User: The target is a response regulator from Chitinophaga.

Target sequence: MSNRPKIFLFADDDPEDQEILEDAIKAIDPEIKLHMVHNGQQAIEYLESCSDPDLPCFIILDYKMPVFNAVEVLERIHYHPRLHPIPKVVWSTSNQPEHVKLCLQKGALEYFVKPMQMSELAEIARRMLDLCENALDKRPQ

Starting minibinder: NETPKEREAKELIVYALLRFAERRGLTGLTEDTIDAIARRIMAGKTVAELTVPEAKELKRIIAAAAQ

In silico complex, binder last:
Amino acid sequence: MSNRPKIFLFADDDPEDQEILEDAIKAIDPEIKLHMVHNGQQAIEYLESCSDPDLPCFIILDYKMPVFNAVEVLERIHYHPRLHPIPKVVWSTSNQPEHVKLCLQKGALEYFVKPMQMSELAEIARRMLDLCENALDKRPQ
Amino acid sequence: NETPKEREAKELIVYALLRFAERRGLTGLTEDTIDAIARRIMAGKTVAELTVPEAKELKRIIAAAAQ
């Protein structure tokens, strides 16, 4: 394991959804730190303010957020060379195929539907951690 | 005996509620206490049977009772 702290940026305007997914992630890896923001503008401001060593290693975006939705955030990240390599996923109540397709086209690795079952929540958290670890393994030395 | 999925779901809900209780300074909350509360409030369901919305609701009820 790297000595660098693993920080997930988590943008979602529902604090209960933020808390339950945080709990699921930390139940698997309690060393993960999550930086919570509540809209897409805050997500972009945070990313732009970070120096390179302080950038999050993983980004979770709710699809429906005030100010910018997930697609708008993904577009800004896509064209930003510092931010583009950070693995990013969408986490949403919507399963509309056009939303899924747009998010994946704009660089999301995966699109997760907010689950009804607690076992599904645990599976999603595990998958997010796997995606983060796979991306870290592929980074240049 | 419980399935691996039921065990994982139970462990997650218990973890979430114990983290919540710690943040609020609530004492005496244990897995048995949580299960007893769930049975009384959630139509006899065990913790392992709760959905995500029901786990959120249980947390709200516990928070309100602690006020």

Every structure and binding effect discussed here is a model's prediction, not an experimental result.

What happens with Ile13Leu in the binder's first helix and Thr51Glu in a loop?

Expert: This mutant is predicted to be strongly deleterious, so the starting design remains the parent sequence. Binder Ile13 rests against target Met118, while Thr51 only grazes target Met116, Gln117 and Met118. The model cannot place the mutant reliably, leaving it unclear whether the reshaped side chain or the added charge is responsible.

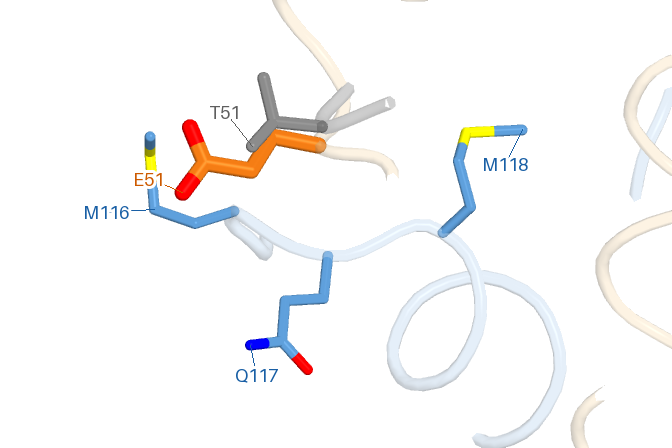
Thr51Glu beside target Met116, Gln117 and Met118, with the old side chain gray, the new one orange and target residues blue. Throughout, dashed lines are the polar contacts of just the one model drawn; the discussion ignores those that don't recur across predictions.

User: What about Tyr15Leu in helix 1, Thr33Asp in helix 2 and Ala48Glu in a loop?

Expert: By the model, this mutant is more likely to bind, and it becomes the parent sequence. Tyr15 lies across target Asp23, Lys26 and Ala27, whereas the smaller leucine touches only Ala27, a suitable nonpolar partner. Position 33 has no lasting target contact, and Glu48 just brushes target Ser119. Binder Leu12 also trades target Met118 for Ala27 and Ile28, suggesting that helix 1 settles differently, though no single mutation can take the credit.

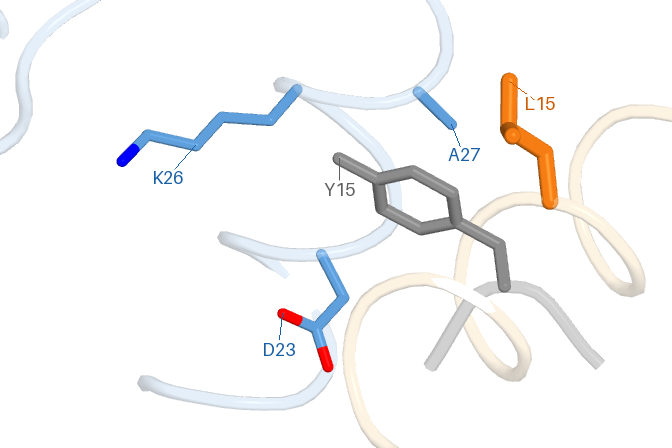
Tyr15Leu with target Asp23, Lys26 and Ala27.

User: How does Leu15Ile fare with Lys56Asp, in helix 3?

Expert: The pair is much less likely to bind, by the model. In the parent sequence, Leu15 touches target Ala27, and Lys56 lies against target Glu16 and Ile20 while forming a salt bridge with Asp17. No dependable complex emerges for the mutant, but an aspartate would plausibly be repelled by those acidic residues.

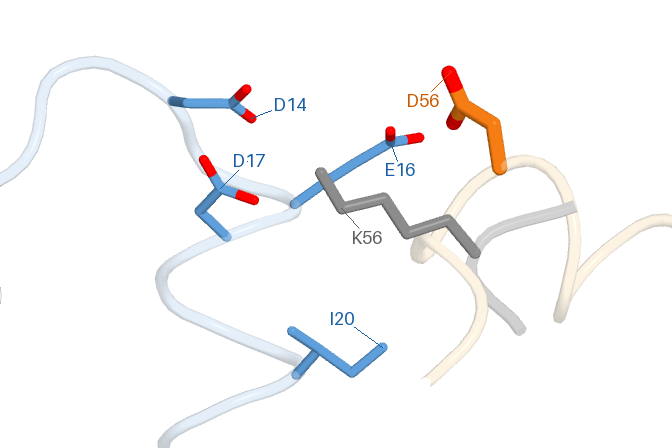
Lys56Asp overlaid on the parent's pose, near target Asp14, Glu16, Asp17 and Ile20.

User: And Asp35Glu in helix 2 with Val52Ile in helix 3?

Expert: These are predicted to be deleterious. Position 35 makes no stable contact either way. Val52 sits against target Pro115, Met116 and Met118, with a backbone hydrogen bond to Met116. Isoleucine keeps these and also reaches target Ile20, Gln117 and Leu121, but binder Thr51 and Pro53 both come away from Met116. The extra methyl group may unseat its neighbours.

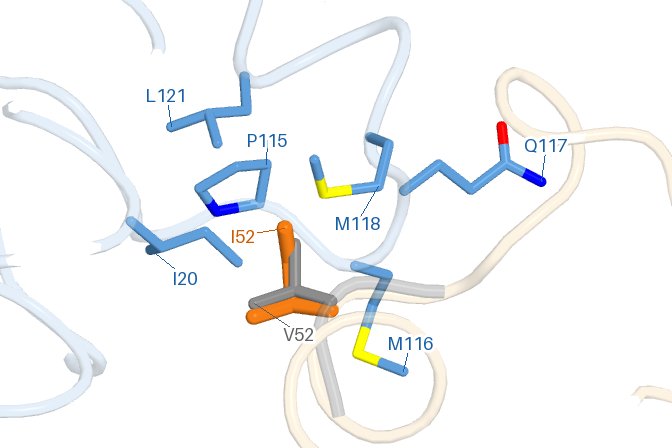
Val52Ile among target Ile20, Pro115, Met116, Met118 and Leu121.

User: What if Val52Ile comes with Ala16Ser, in helix 1?

Expert: The model again makes binding less likely. Serine touches target Asp23 as alanine does. Ile52 gains target Ile20, Gln117 and Leu121 but loses Pro115, and binder Lys59 no longer rests on target Glu19. Both Ile52 mutants do worse, hinting that valine fits better, although each carries a second mutation.

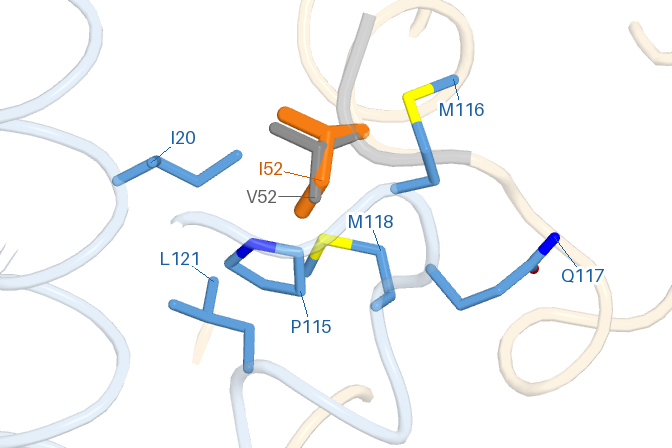
Val52Ile with target Ile20, Leu121 and the stretch from Pro115 to Met118.

User: What do Leu15Phe, the loop mutation Glu49Lys and Val52Arg do together?

Expert: Their predicted effect is strongly deleterious. Phe15 still touches target Ala27, and position 49 still skims target Gln117. Arg52 keeps the backbone bond to target Met116 and adds a salt bridge to Asp17 and a hydrogen bond to the Pro115 backbone. These gains do not explain the result; perhaps fitting a long, charged side chain into valine's nonpolar site costs more than they return.

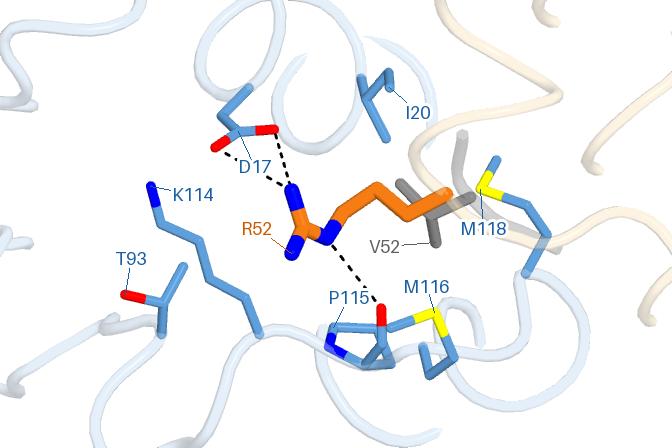
Val52Arg with target Asp17, Lys114, Pro115, Met116 and Met118.

User: How about Leu15Met and Phe20Trp in helix 1, plus Leu50Met in a loop?

Expert: Binding becomes far less likely, by the model. Met15 lacks leucine's contact with target Ala27. Met50 keeps the backbone bond to target Met118 and adds packing there. Trp20 lies against target Glu19, as phenylalanine does, and also hydrogen bonds to it, while binder Lys59 loses its salt bridge to that glutamate. The larger ring may displace the lysine, but the three effects cannot be separated.

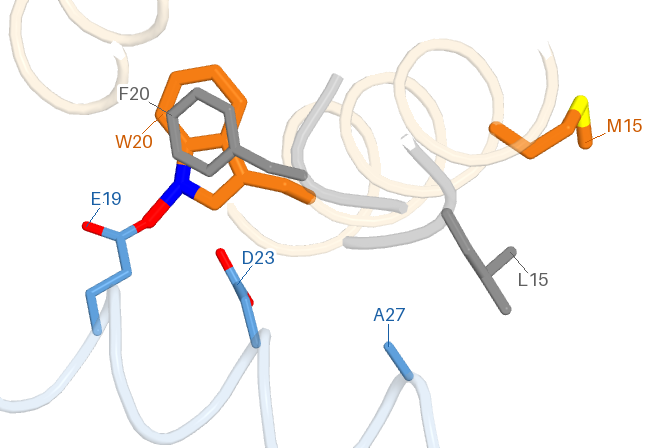
Phe20Trp and Leu15Met with target Glu19, Asp23 and Ala27.

User: What is predicted for Lys5Leu, Ile13Tyr and Leu15Tyr, all in helix 1?

Expert: A strongly deleterious effect is predicted. The original residues touch target Glu123, Met118 and Ala27, respectively, and the mutant has no trustworthy bound arrangement. The starting design accommodates Tyr15, so suspicion falls more on crowding by Tyr13 or on removing a positive charge beside target Glu123.

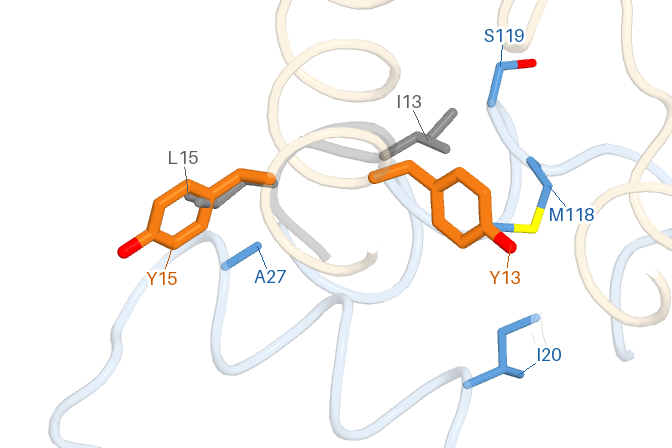
Ile13Tyr and Leu15Tyr superimposed on the parent's pose, with target Ile20, Ala27, Met118 and Ser119.

User: And Lys5Glu, Leu12Phe and Lys56Arg?

Expert: This mutant is also much less likely to bind, by the model, which cannot settle on a complex. In the parent sequence, Leu12 nestles among target Ala27, Ile28 and Ala122, where a phenyl ring might be too bulky. Glu5 would put an acid beside target Glu123. Arg56 retains the charge that pairs with target Asp17, though in a different shape.

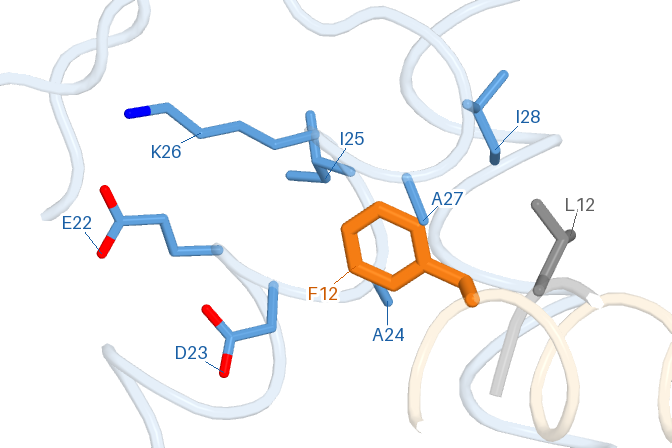
Leu12Phe placed on the parent's pose, near target Ala24, Ala27 and Ile28.

User: What about Ala16Ser with the loop mutation Gly28Ser?

Expert: The combination is predicted to be deleterious. Position 16 keeps touching target Asp23, and position 28 has no consistent contact before or after. Binder Lys59 loses its packing and salt bridge with target Glu19. Serine gains no hydrogen bond to the target in either Ser16 mutant and favors helices less than alanine, which may contribute.

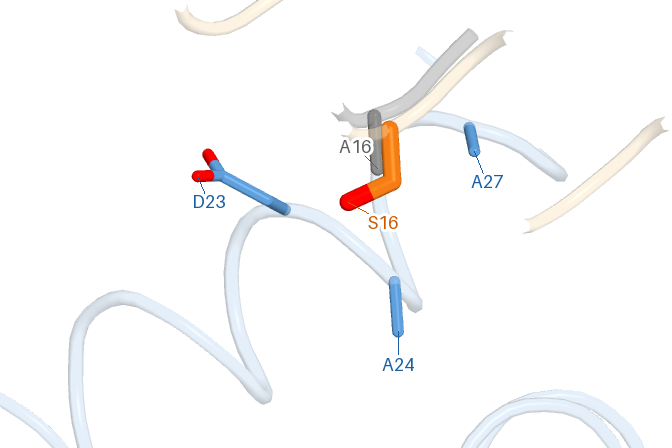
Ala16Ser with target Asp23, Ala24 and Ala27.

User: How do Ile41Glu in helix 2 and Arg60Lys in helix 3 fare?

Expert: They are predicted to be beneficial, and both enter the parent sequence. Arg60 pairs with target Glu16 in the starting design but has no steady partner just before this change. Lys60 restores that salt bridge, a plausible source of the gain. Position 41 stays off the interface, although an indirect contribution is possible.

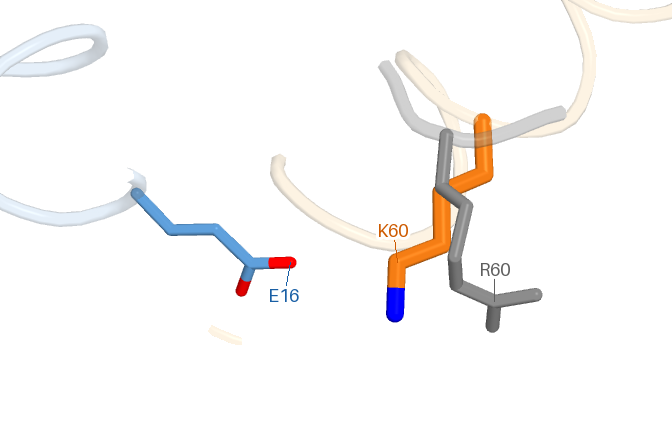
Arg60Lys with target Glu16.

User: What happens with Ile13Leu and Leu15Phe?

Expert: The model rates this mutant far less likely to bind. Leu13 retains the contact with target Met118, and Phe15 touches target Lys26 as well as Ala27. However, binder Leu12 leaves target Ile28, and binder Arg19 and Leu50 lose their hydrogen bonds to the backbones of target Lys26 and Met118, respectively. The new shapes may shift the binder. Each mutation also appears in an earlier unfavorable mutant, but never alone.

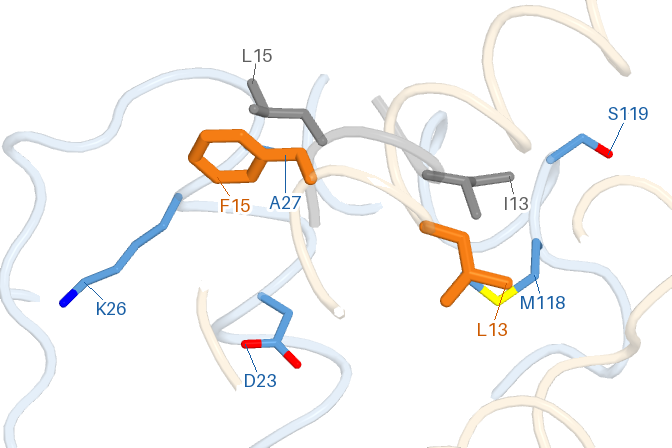
Leu15Phe and Ile13Leu with target Asp23, Lys26, Ala27, Met118 and Ser119.

User: And Glu8Ile, Leu12Arg and Phe20Leu, along helix 1?

Expert: They are predicted to be highly deleterious. With no reliable complex for the mutant, the reasons must be inferred from the parent sequence. Ile8 cannot replace glutamate's salt bridge to target Arg126, Arg12 would push a charge among target Ala24, Ala27, Ile28 and Ala122, and Leu20 removes the ring that lies against target Glu19.

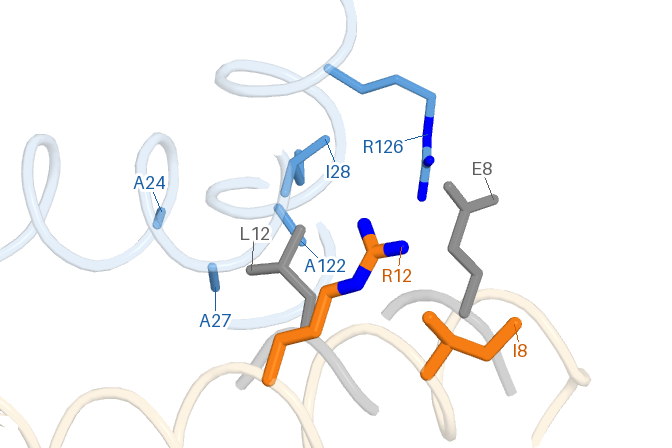
Leu12Arg and Glu8Ile overlaid on the parent's pose, with target Ala24, Ala27, Ile28, Ala122 and Arg126.

User: What does Glu49Gln do alongside Lys56Asp?

Expert: Binding is much less likely, by the model. Position 49 only grazes target Gln117 either way. Asp56 gives up lysine's salt bridge to target Asp17 and sits close to the like charge of target Glu16. Binder Val52 and Pro53 also lose hold of target Met118 and Met116, respectively. Charge reversal is the likeliest cause, consistent with the other Asp56 mutant.

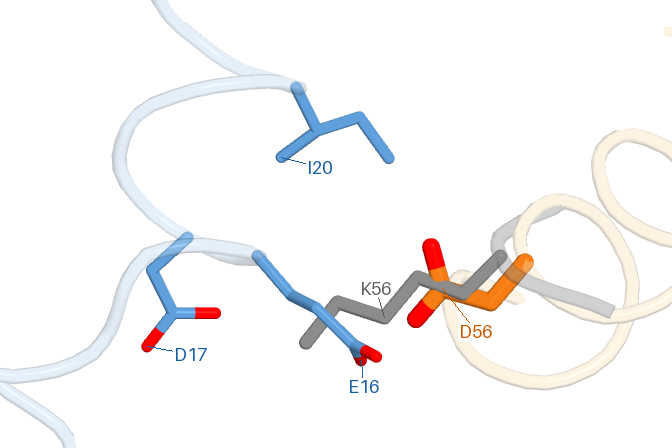
Lys56Asp with target Glu16, Asp17 and Ile20.

User: How about Ala16Leu and Phe20Leu with Lys59Arg, in helix 3?

Expert: The prediction is strongly deleterious, and the mutant's placement is uncertain. In the parent sequence, Ala16 touches target Asp23, Phe20 touches target Glu19, and Lys59 forms salt bridges with both acids. All three mutations alter this one patch, so a bulkier nonpolar group beside Asp23, the missing ring or arginine's different geometry could each matter.

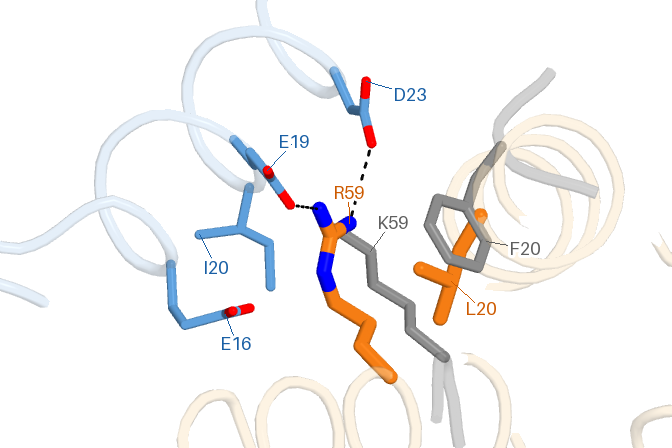
Lys59Arg and Phe20Leu superimposed on the parent's pose, with target Glu16, Glu19, Ile20 and Asp23.

User: What about Leu15Met with Ala16Asn?

Expert: This mutant is predicted to be beneficial and becomes the parent sequence. Here Met15 preserves leucine's contact with target Ala27. Asn16 still touches target Asp23, but also reaches target Met118 and hydrogen bonds to the backbone of target Ile20. Its amide may offer reach that serine lacks and polarity that leucine lacks. That could outweigh losses elsewhere, including binder Lys59's salt bridge to target Glu19, though methionine may share the credit.

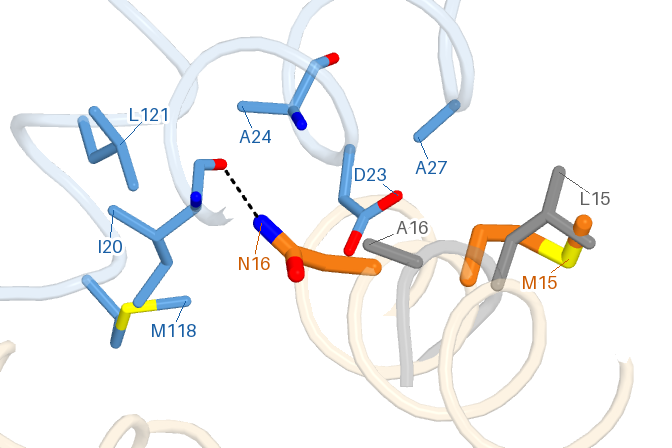
Ala16Asn and Leu15Met with target Ile20, Asp23, Ala27 and Met118.

User: Which design is best overall, and what does this target want from a binder?

Expert: The latest parent sequence is best, and by the model it is far more likely to bind than the start. It carries Tyr15Met, Ala16Asn, Thr33Asp, Ile41Glu, Ala48Glu and Arg60Lys, and its interface is predicted with confidence.

Final sequence: NETPKEREAKELIVMNLLRFAERRGLTGLTEDDIDAIARREMAGKTVEELTVPEAKELKKIIAAAAQ

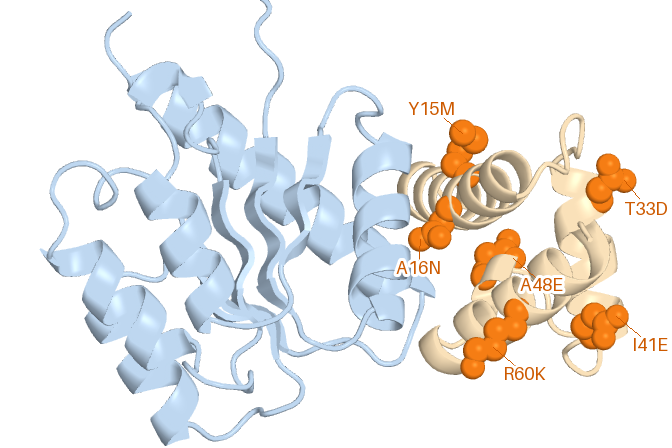
The whole final complex, with the target pale blue, the binder pale orange and side chains that differ from the start as orange spheres.

The predictions favor positive charges facing the target's acidic helix. Binder Lys56 pairs with target Asp17, Lys60 with Glu16, Lys59 with Asp23, Arg24 with Glu19, and Arg23 with both Glu19 and Asp23. Elsewhere, binder Glu8 supplies an acid for target Arg126.

They also favor modestly sized nonpolar side chains: binder Leu12 against target Ala27, Ile28 and Ala122, Ile13 against target Met118, and Val52 on the target loop around Met116. Binder Leu50 and Val52 fasten that loop through backbone hydrogen bonds. The preferred designs keep Phe20 against target Glu19 and have leucine or methionine at position 15, with methionine succeeding alongside the hydrogen-bonding Asn16.

The clearest thing to avoid is an acid at binder position 56. More tentatively, because the mutations come in groups, the predictions disfavor extra bulk or charge at 12 and 52, replacing Ile13, aromatic rings at 15, and serine or leucine at 16.